# A nanobody against the helical face of a CxxH/CxxC protein

The surface this nanobody covers is a glutamate-rich helix and a neighbouring strand on a CxxH/CxxC protein from Planctomycetota. Every structure and binding outcome here is computed rather than measured.

Target sequence: MSKNLYVIIDGEVHPFHCQNDYTELDSIVTYANTEEHAMELATLYERGEIEPSDFHCRKCGGTHVVLQESGE

Starting nanobody: EVQLQASGGGLVQAGGSLRLSCAASGSTGNIIIMAWYRQSPGKERELVAKSINRITLKADSVKGRFTISNDAAKNTVDLQMNSLKPEDTAVYYCNAEVSINGGSFGDREEVWGQGTQVTVSS

Backbone model:
Amino acid sequence: MSKNLYVIIDGEVHPFHCQNDYTELDSIVTYANTEEHAMELATLYERGEIEPSDFHCRKCGGTHVVLQESGE
Amino acid sequence: EVQLQASGGGLVQAGGSLRLSCAASGSTGNIIIMAWYRQSPGKERELVAKSINRITLKADSVKGRFTISNDAAKNTVDLQMNSLKPEDTAVYYCNAEVSINGGSFGDREEVWGQGTQVTVSS
């Protein structure tokens, strides 16, 4: 199962790119199986059911704060 | 018991705008996701946009031009289509994913509305 990073900007799902600057946007990053899974994670976050956690990005070597399923 | 009625299609010049509307009736409290799909001649049906409350997803080909919005009070989902191109010509279908037995985890079925034709001439 291949997971990807998706960024949600003003409620809209987009692919996440490490080189992009998201710092001045209303955004949250997700680590998800599909775009629909990313939508579902964002919905859970808005309901207060999950919290962001650290994700080590193998593409850029940095750490991102993302929404993801437990045990990731 | 969820029924979907799509409206708003028509003929428009390239660069123009149209607004599609989809009204849901019946057991609308069971609707989890609402979406618009389209099918062009000779192509497979493709996702245009979908939403869960305020969270949305769009096909790359319509980003920046189309906006999906829903109104839970009216049980409607609209698709605002701006900067229309001839390649947007298609039959547009409203779709809902509806919860079975009140559960949300994997117990869903799809409901489709009738198609509405959008034709963009150059």

Numbering is sequential along each chain, and residues belong to the binder unless assigned to the target. CDR2 makes most of the starting interface: Ile52, Ile55 and Leu57 gather around target Met39, while Thr56 forms backbone hydrogen bonds with target Gly11 and Val13. Lys50, Arg54, Lys58 and, from CDR3, Arg108 pair with target glutamates. Each mutant is built on the running best, initially this design.

## CDR2 and the surrounding charges

Against the running best, the mutant with phenylalanine in place of Arg54 loses heavily on predicted affinity. The arginine lies against target Glu46 and forms a salt bridge with it. A neutral ring cannot pair with that acid, which may be why the mutant cannot be placed reliably.

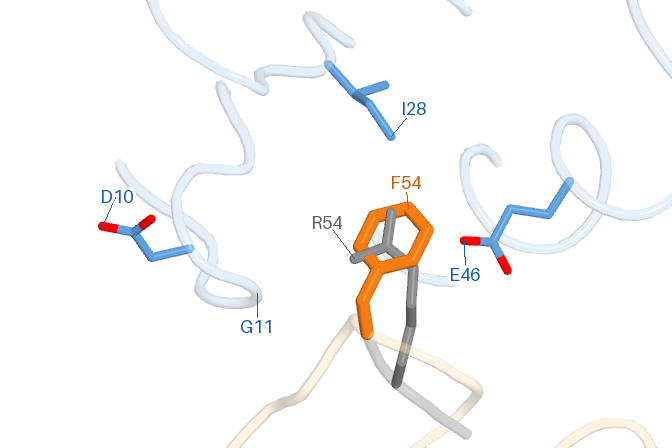
Phenylalanine (orange) in place of Arg54 (gray), with target Asp10, Gly11, Ile28 and Glu46 (blue). Only one of the repeated predictions is pictured each time, with dashes for its possible hydrogen bonds; only those that persist from model to model count as bonds in the text.

Carrying valine in place of Ile55, the modelled complex appears far less stable than the running best. Isoleucine touches target Met39, Ala42 and Glu46. Valine, a carbon shorter, yields no dependable structure and probably underfills this spot.

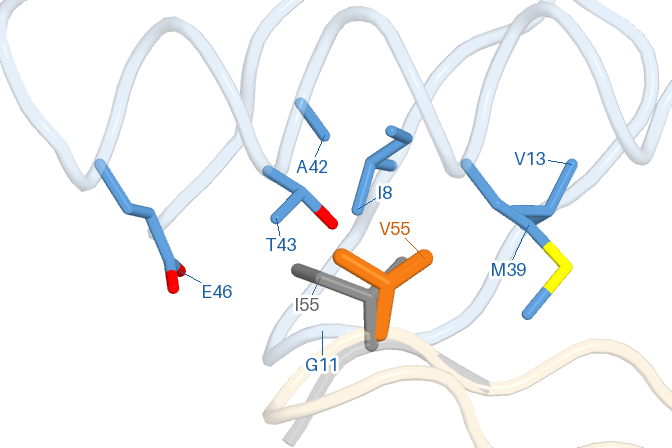
Valine in place of Ile55, overlaid on the earlier pose, with target Met39, Ala42 and Glu46.

The thing to know about asparagine in place of Lys58 is that it greatly weakens the predicted interaction. Asparagine cannot reproduce the lysine's salt bridge to target Glu12, a possible cause, though the mutant's position is too uncertain to tell.

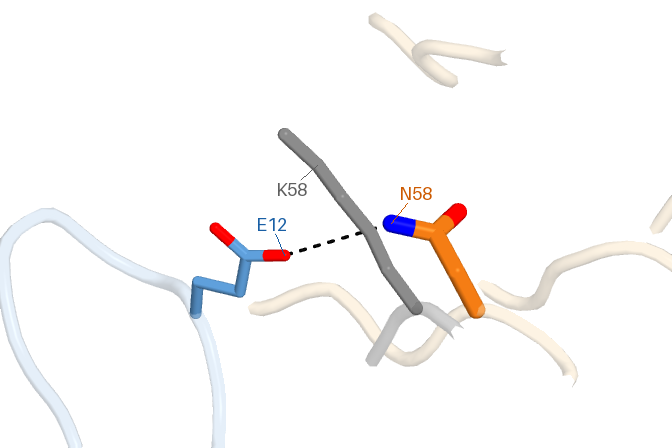
Asparagine in place of Lys58, with target Glu12.

With isoleucine in place of Glu97 in CDR3, predicted binding appears sharply diminished. Glu97 sits near the like charge of target Glu36, yet removing that apparent repulsion leaves no convincing complex. The contacts do not explain this.

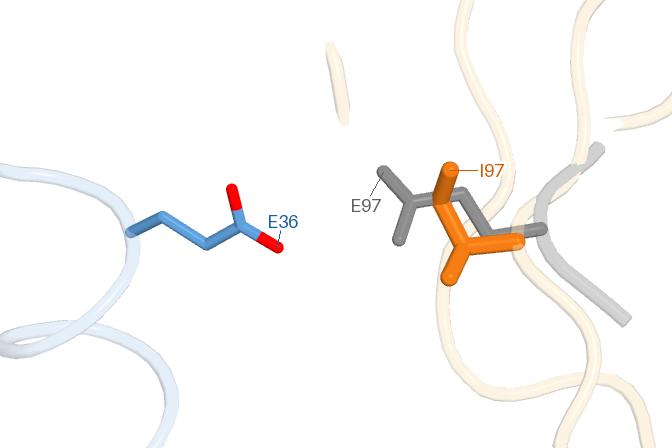
Isoleucine in place of Glu97, with target Glu36.

Here threonine in place of Leu57 lowers predicted binding steeply. Leucine rests on target Val13, Glu35 and Met39, spanning strand and helix. Threonine is probably too short and polar to do so, and the binder finds no settled position.

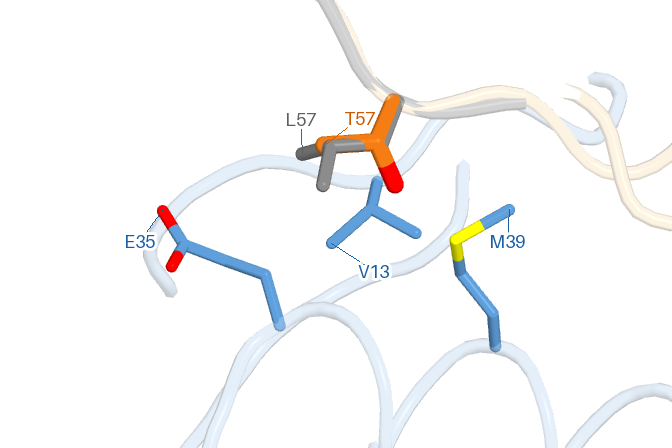
Threonine in place of Leu57, overlaid on the earlier pose, with target Val13, Glu35 and Met39.

Against the running best, the mutant with phenylalanine in place of Ile33, serine in place of Asn53 and alanine in place of Leu57 loses badly on computed affinity. Beforehand, Ile33 in CDR1 touches target Glu36 and Asn53 grazes target Thr43; afterwards, no reliable arrangement emerges. Shortening residue 57 is again a suspect, but the effects cannot be separated.

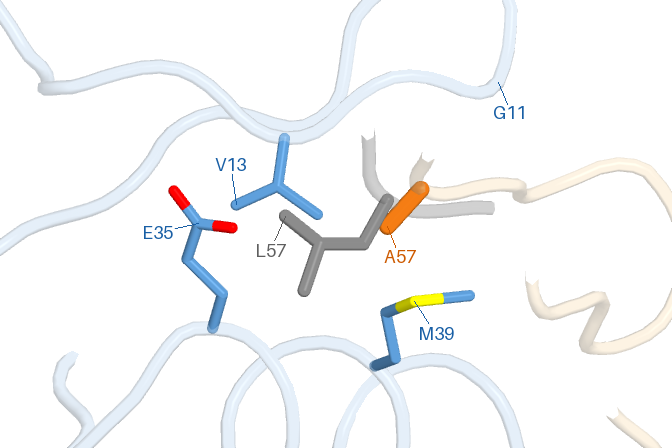
Alanine in place of Leu57, with target Val13, Glu35 and Met39.

Carrying leucine in place of Lys50, the complex is predicted to be much less stable. Lysine suits this mixed surface, pairing with target Glu36 while lying against target Met39. Leucine offers the hydrocarbon without the charge, which may explain why the binder's placement becomes uncertain.

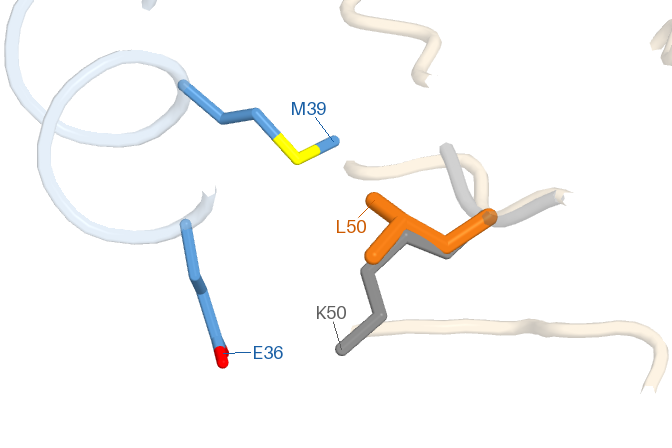
Leucine in place of Lys50, overlaid on the earlier pose, with target Glu36 and Met39.

## The hydrophobic patch and the CDR3 flank

The thing to know about phenylalanine in place of Ile55, serine in place of Lys58 and arginine in place of Gly106 is that together they strengthen the predicted interaction. Phe55 keeps the isoleucine's contacts and extends to target Ile8, Gly11 and Ile28, plausibly burying more hydrophobic surface. Arg106 gains a salt bridge to target Glu69, while Ser58 gives up the one to target Glu12, so that pairing is dispensable in this setting.

Elsewhere, Asn53 settles against target Thr43 and hydrogen-bonds to target Glu46, while some contacts lapse, including Thr56's bond to target Val13. No single mutation can take the credit, and all three pass into the new running best.

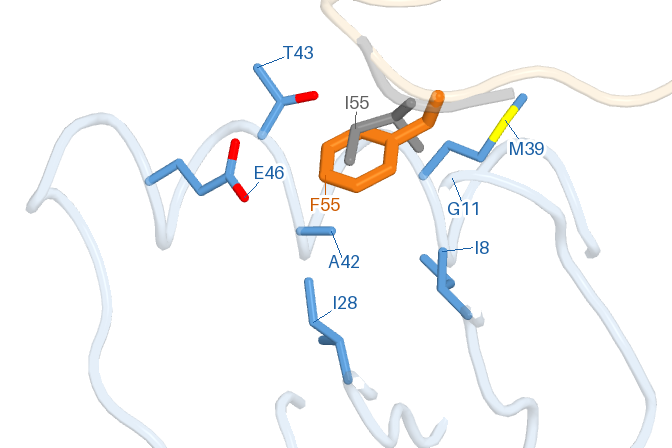
Phenylalanine in place of Ile55, with target Ile8, Gly11, Ile28, Met39 and Ala42.

With aspartate in place of Asn53, leucine in place of Phe105 and tyrosine in place of Arg106, modelled binding appears diminished. Asp53 trades the hydrogen bond to target Glu46 for a salt bridge to target Arg47. Phe105 covers target Glu40, Thr43 and Leu44, but leucine reaches only the last, and Tyr106 loses the pairing with target Glu69. The losses seem to outweigh the new bridge.

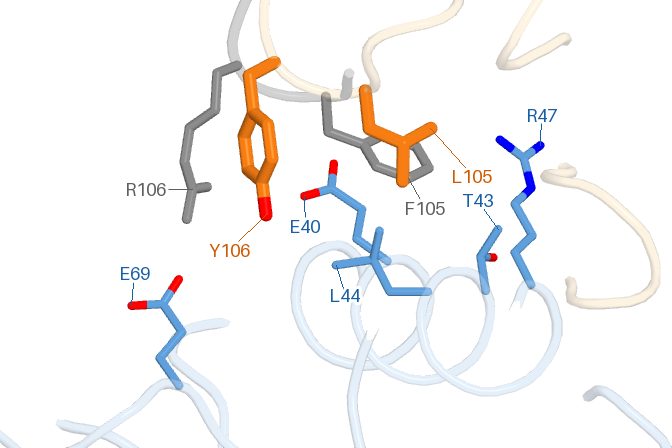
Leucine in place of Phe105 and tyrosine in place of Arg106, with target Glu40, Thr43, Leu44 and Glu69.

Here lysine in place of Phe55, valine in place of Leu57 and serine in place of Phe105 lower predicted binding drastically. No trustworthy complex results, probably because a charge meets the hydrophobic patch just as other side chains covering the helix shrink.

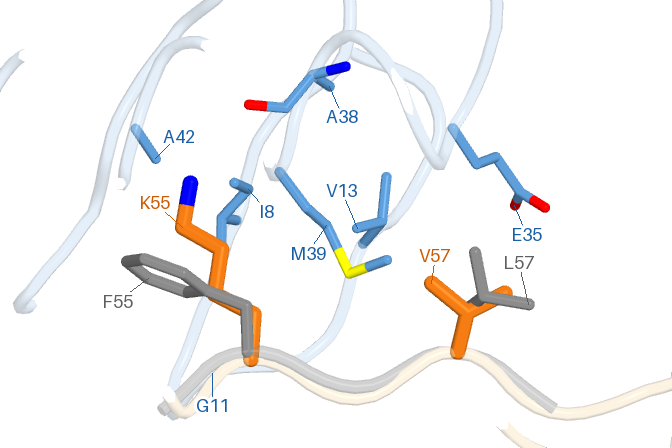
Lysine in place of Phe55 and valine in place of Leu57, overlaid on the earlier pose, with target Ile8, Val13 and Met39.

Against the running best, the mutant with methionine in place of Leu57 wins on predicted affinity and is carried forward. Leucine now touches target Glu35, Glu36 and Met39; methionine lets go of target Glu36, while Arg54 gains a salt bridge to target Asp26. The flexible, unbranched chain may let CDR2 seat more comfortably.

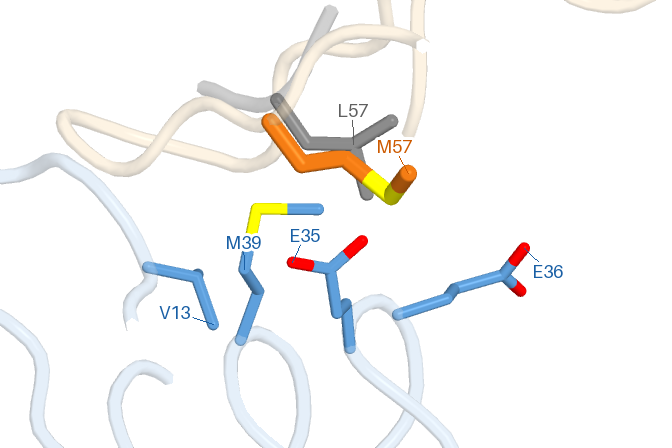
Methionine in place of Leu57, with target Val13, Glu35, Glu36 and Met39.

## The strand edge and CDR1

Carrying serine in place of Gly29, glycine in place of Asn53 and serine in place of Thr56, the modelled complex appears far less stable than the running best. Ser29 only brushes target Arg47, Gly53 loses the hydrogen bond to target Glu46, and Ser56 loses the backbone bonds to target Gly11 and Val13, both present in the running best. The binder shifts, making new helix contacts but parting from target Asp26 and Ile28. A looser CDR2 could be responsible.

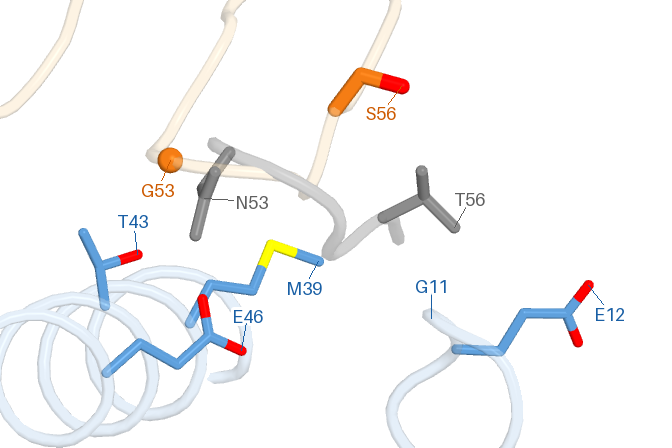
Serine in place of Thr56 and glycine in place of Asn53, with target Gly11, Met39, Thr43 and Glu46.

The thing to know about asparagine in place of Ile32 is that it severely weakens the computed interaction. Either side chain merely grazes target Arg47, so direct contacts do not explain the loss. Asp60 does come near target Glu35, which may add repulsion.

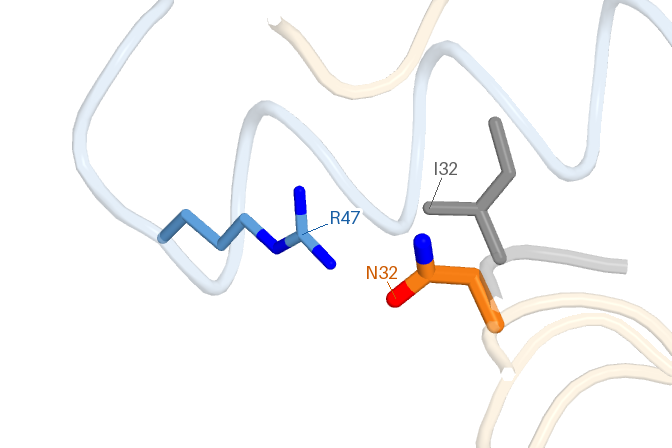
Asparagine in place of Ile32, with target Arg47.

## Along the helix face

With glutamine in place of Ile52, valine in place of Thr56 and tryptophan in place of Phe105, predicted binding appears greatly diminished. Gln52 leaves target Met39 and hydrogen-bonds to target Glu40, Val56 keeps the backbone bonds, and Trp105 exchanges target Glu40 and Leu44 for target Arg47. Arg54's bridge to target Asp26 and Gly103's backbone bond to target Arg47 also disappear, so the cost may be shared.

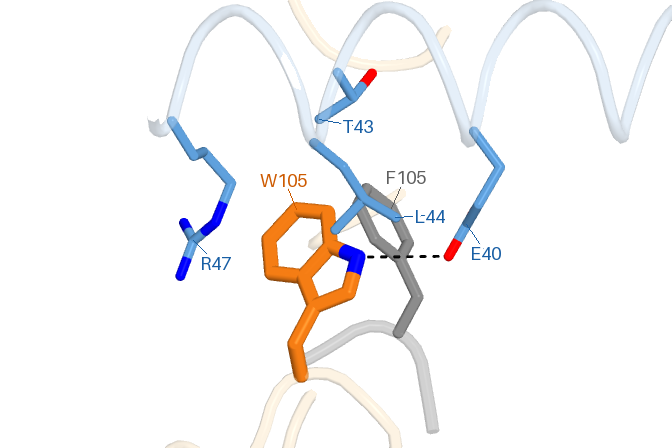
Tryptophan in place of Phe105, with the old binder overlaid on the new pose beside target Glu40, Thr43, Leu44 and Arg47.

Here tyrosine in place of Phe105 lowers expected binding sharply. The ring loses its steady hold on target Glu40, Thr43 and Leu44, and Gly103 again releases target Arg47. The added hydroxyl presumably finds no room, or no partner, where phenylalanine sits.

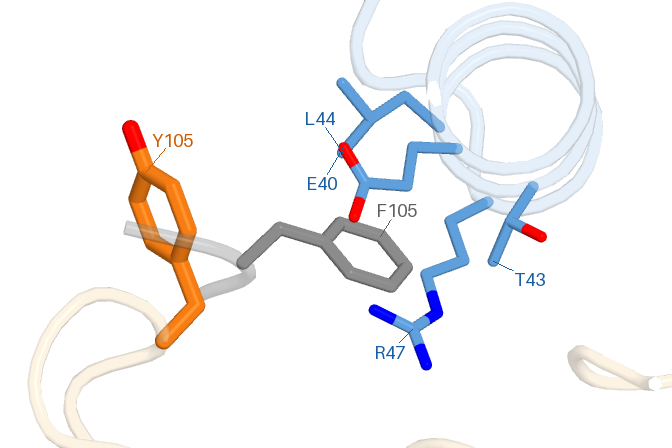
Tyrosine in place of Phe105, with target Glu40, Thr43, Leu44 and Arg47.

Against the running best, the mutant with asparagine in place of Arg54 loses by a wide margin on predicted affinity. Arginine bridges target Asp26 and Glu46, and without it the binder has no well-defined position. As with phenylalanine here, the missing charge is the likely cause.

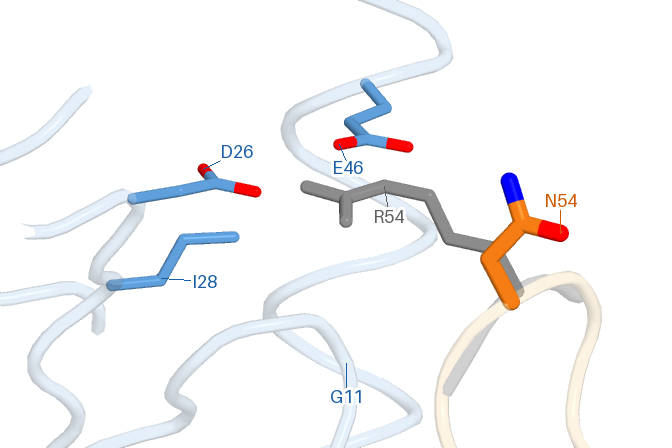
Asparagine in place of Arg54, overlaid on the earlier pose, with target Asp26 and Glu46.

Carrying leucine in place of Met57, leucine in place of Phe105 and glycine in place of Arg106, the complex is predicted to be far less stable. Its geometry is too uncertain to read. Arg106 has no persistent target contact in the running best, so suspicion falls on undoing the methionine gain and removing the ring from the helix, although glycine could also loosen CDR3.

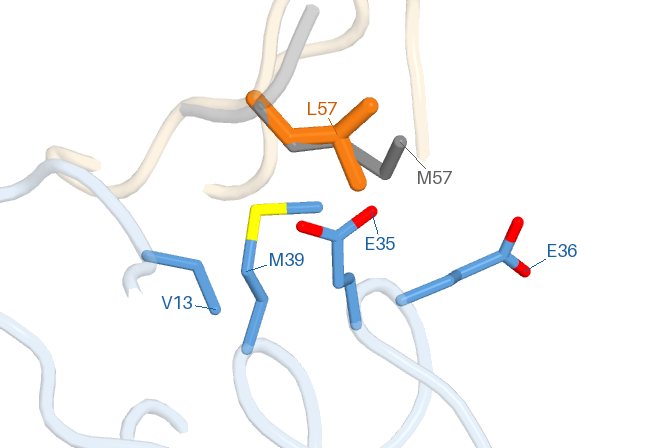
Leucine in place of Met57, with target Val13, Glu35, Glu36 and Met39.

The thing to know about leucine in place of Ile52 is that it leaves the predicted interaction about the same. Leucine keeps target Met39 and adds target Glu40 and Thr43, but the links from Arg54 to target Asp26 and from Gly103 to target Arg47 lapse. Gains and losses seem to cancel, and Ile52 stays.

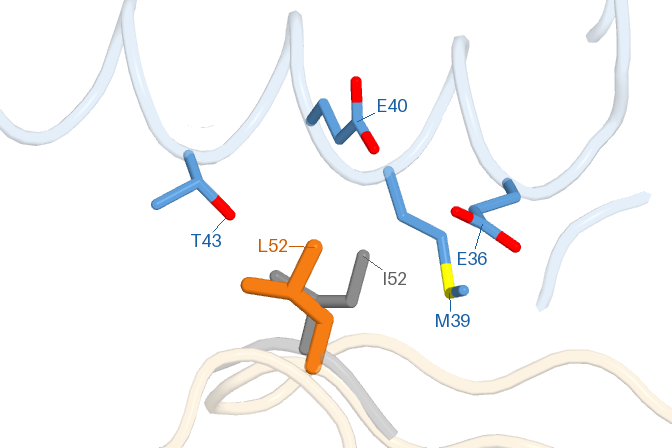
Leucine in place of Ile52, with target Met39, Glu40 and Thr43.

## The whole interface

The overall best design carries Phe55, Met57, Ser58 and Arg106. It is predicted to bind far better than the start, with a confidently modelled interface.

Final nanobody: EVQLQASGGGLVQAGGSLRLSCAASGSTGNIIIMAWYRQSPGKERELVAKSINRFTMSADSVKGRFTISNDAAKNTVDLQMNSLKPEDTAVYYCNAEVSINGGSFRDREEVWGQGTQVTVSS

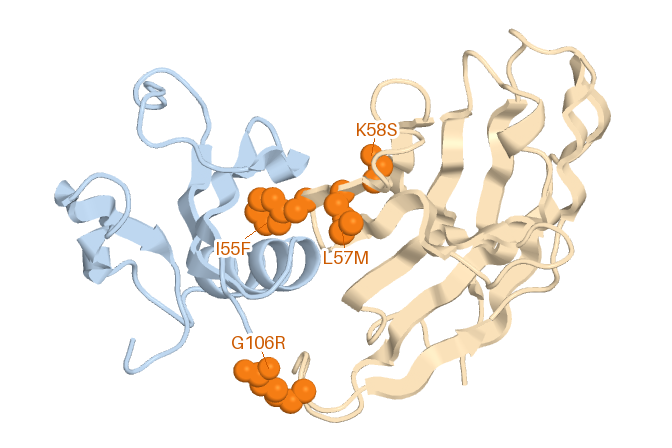
The final complex, with the target pale blue, the binder pale orange and side chains that differ from the start as orange spheres.

The predictions favor a hydrophobic centre bordered by positive charge. At the centre, that means phenylalanine at binder position 55 reaching target Ile8 and Ile28, methionine at 57 and isoleucine or leucine at 52 against target Met39, and phenylalanine at 105 on the helix. At the border, they favor Lys50 facing target Glu36 and Arg54 between target Asp26 and Glu46, with the hydrogen bonds of Asn53 and Thr56 preserved. Arg108 pairs with target Glu36 and Glu40, though no mutant tests it.

They argue against neutralizing positions 50 or 54, shortening 55 or 57, and adding a hydroxyl to Phe105. Ile32 and Glu97 also deserve caution: their contacts look expendable, yet the replacement tried at each carries a large predicted cost.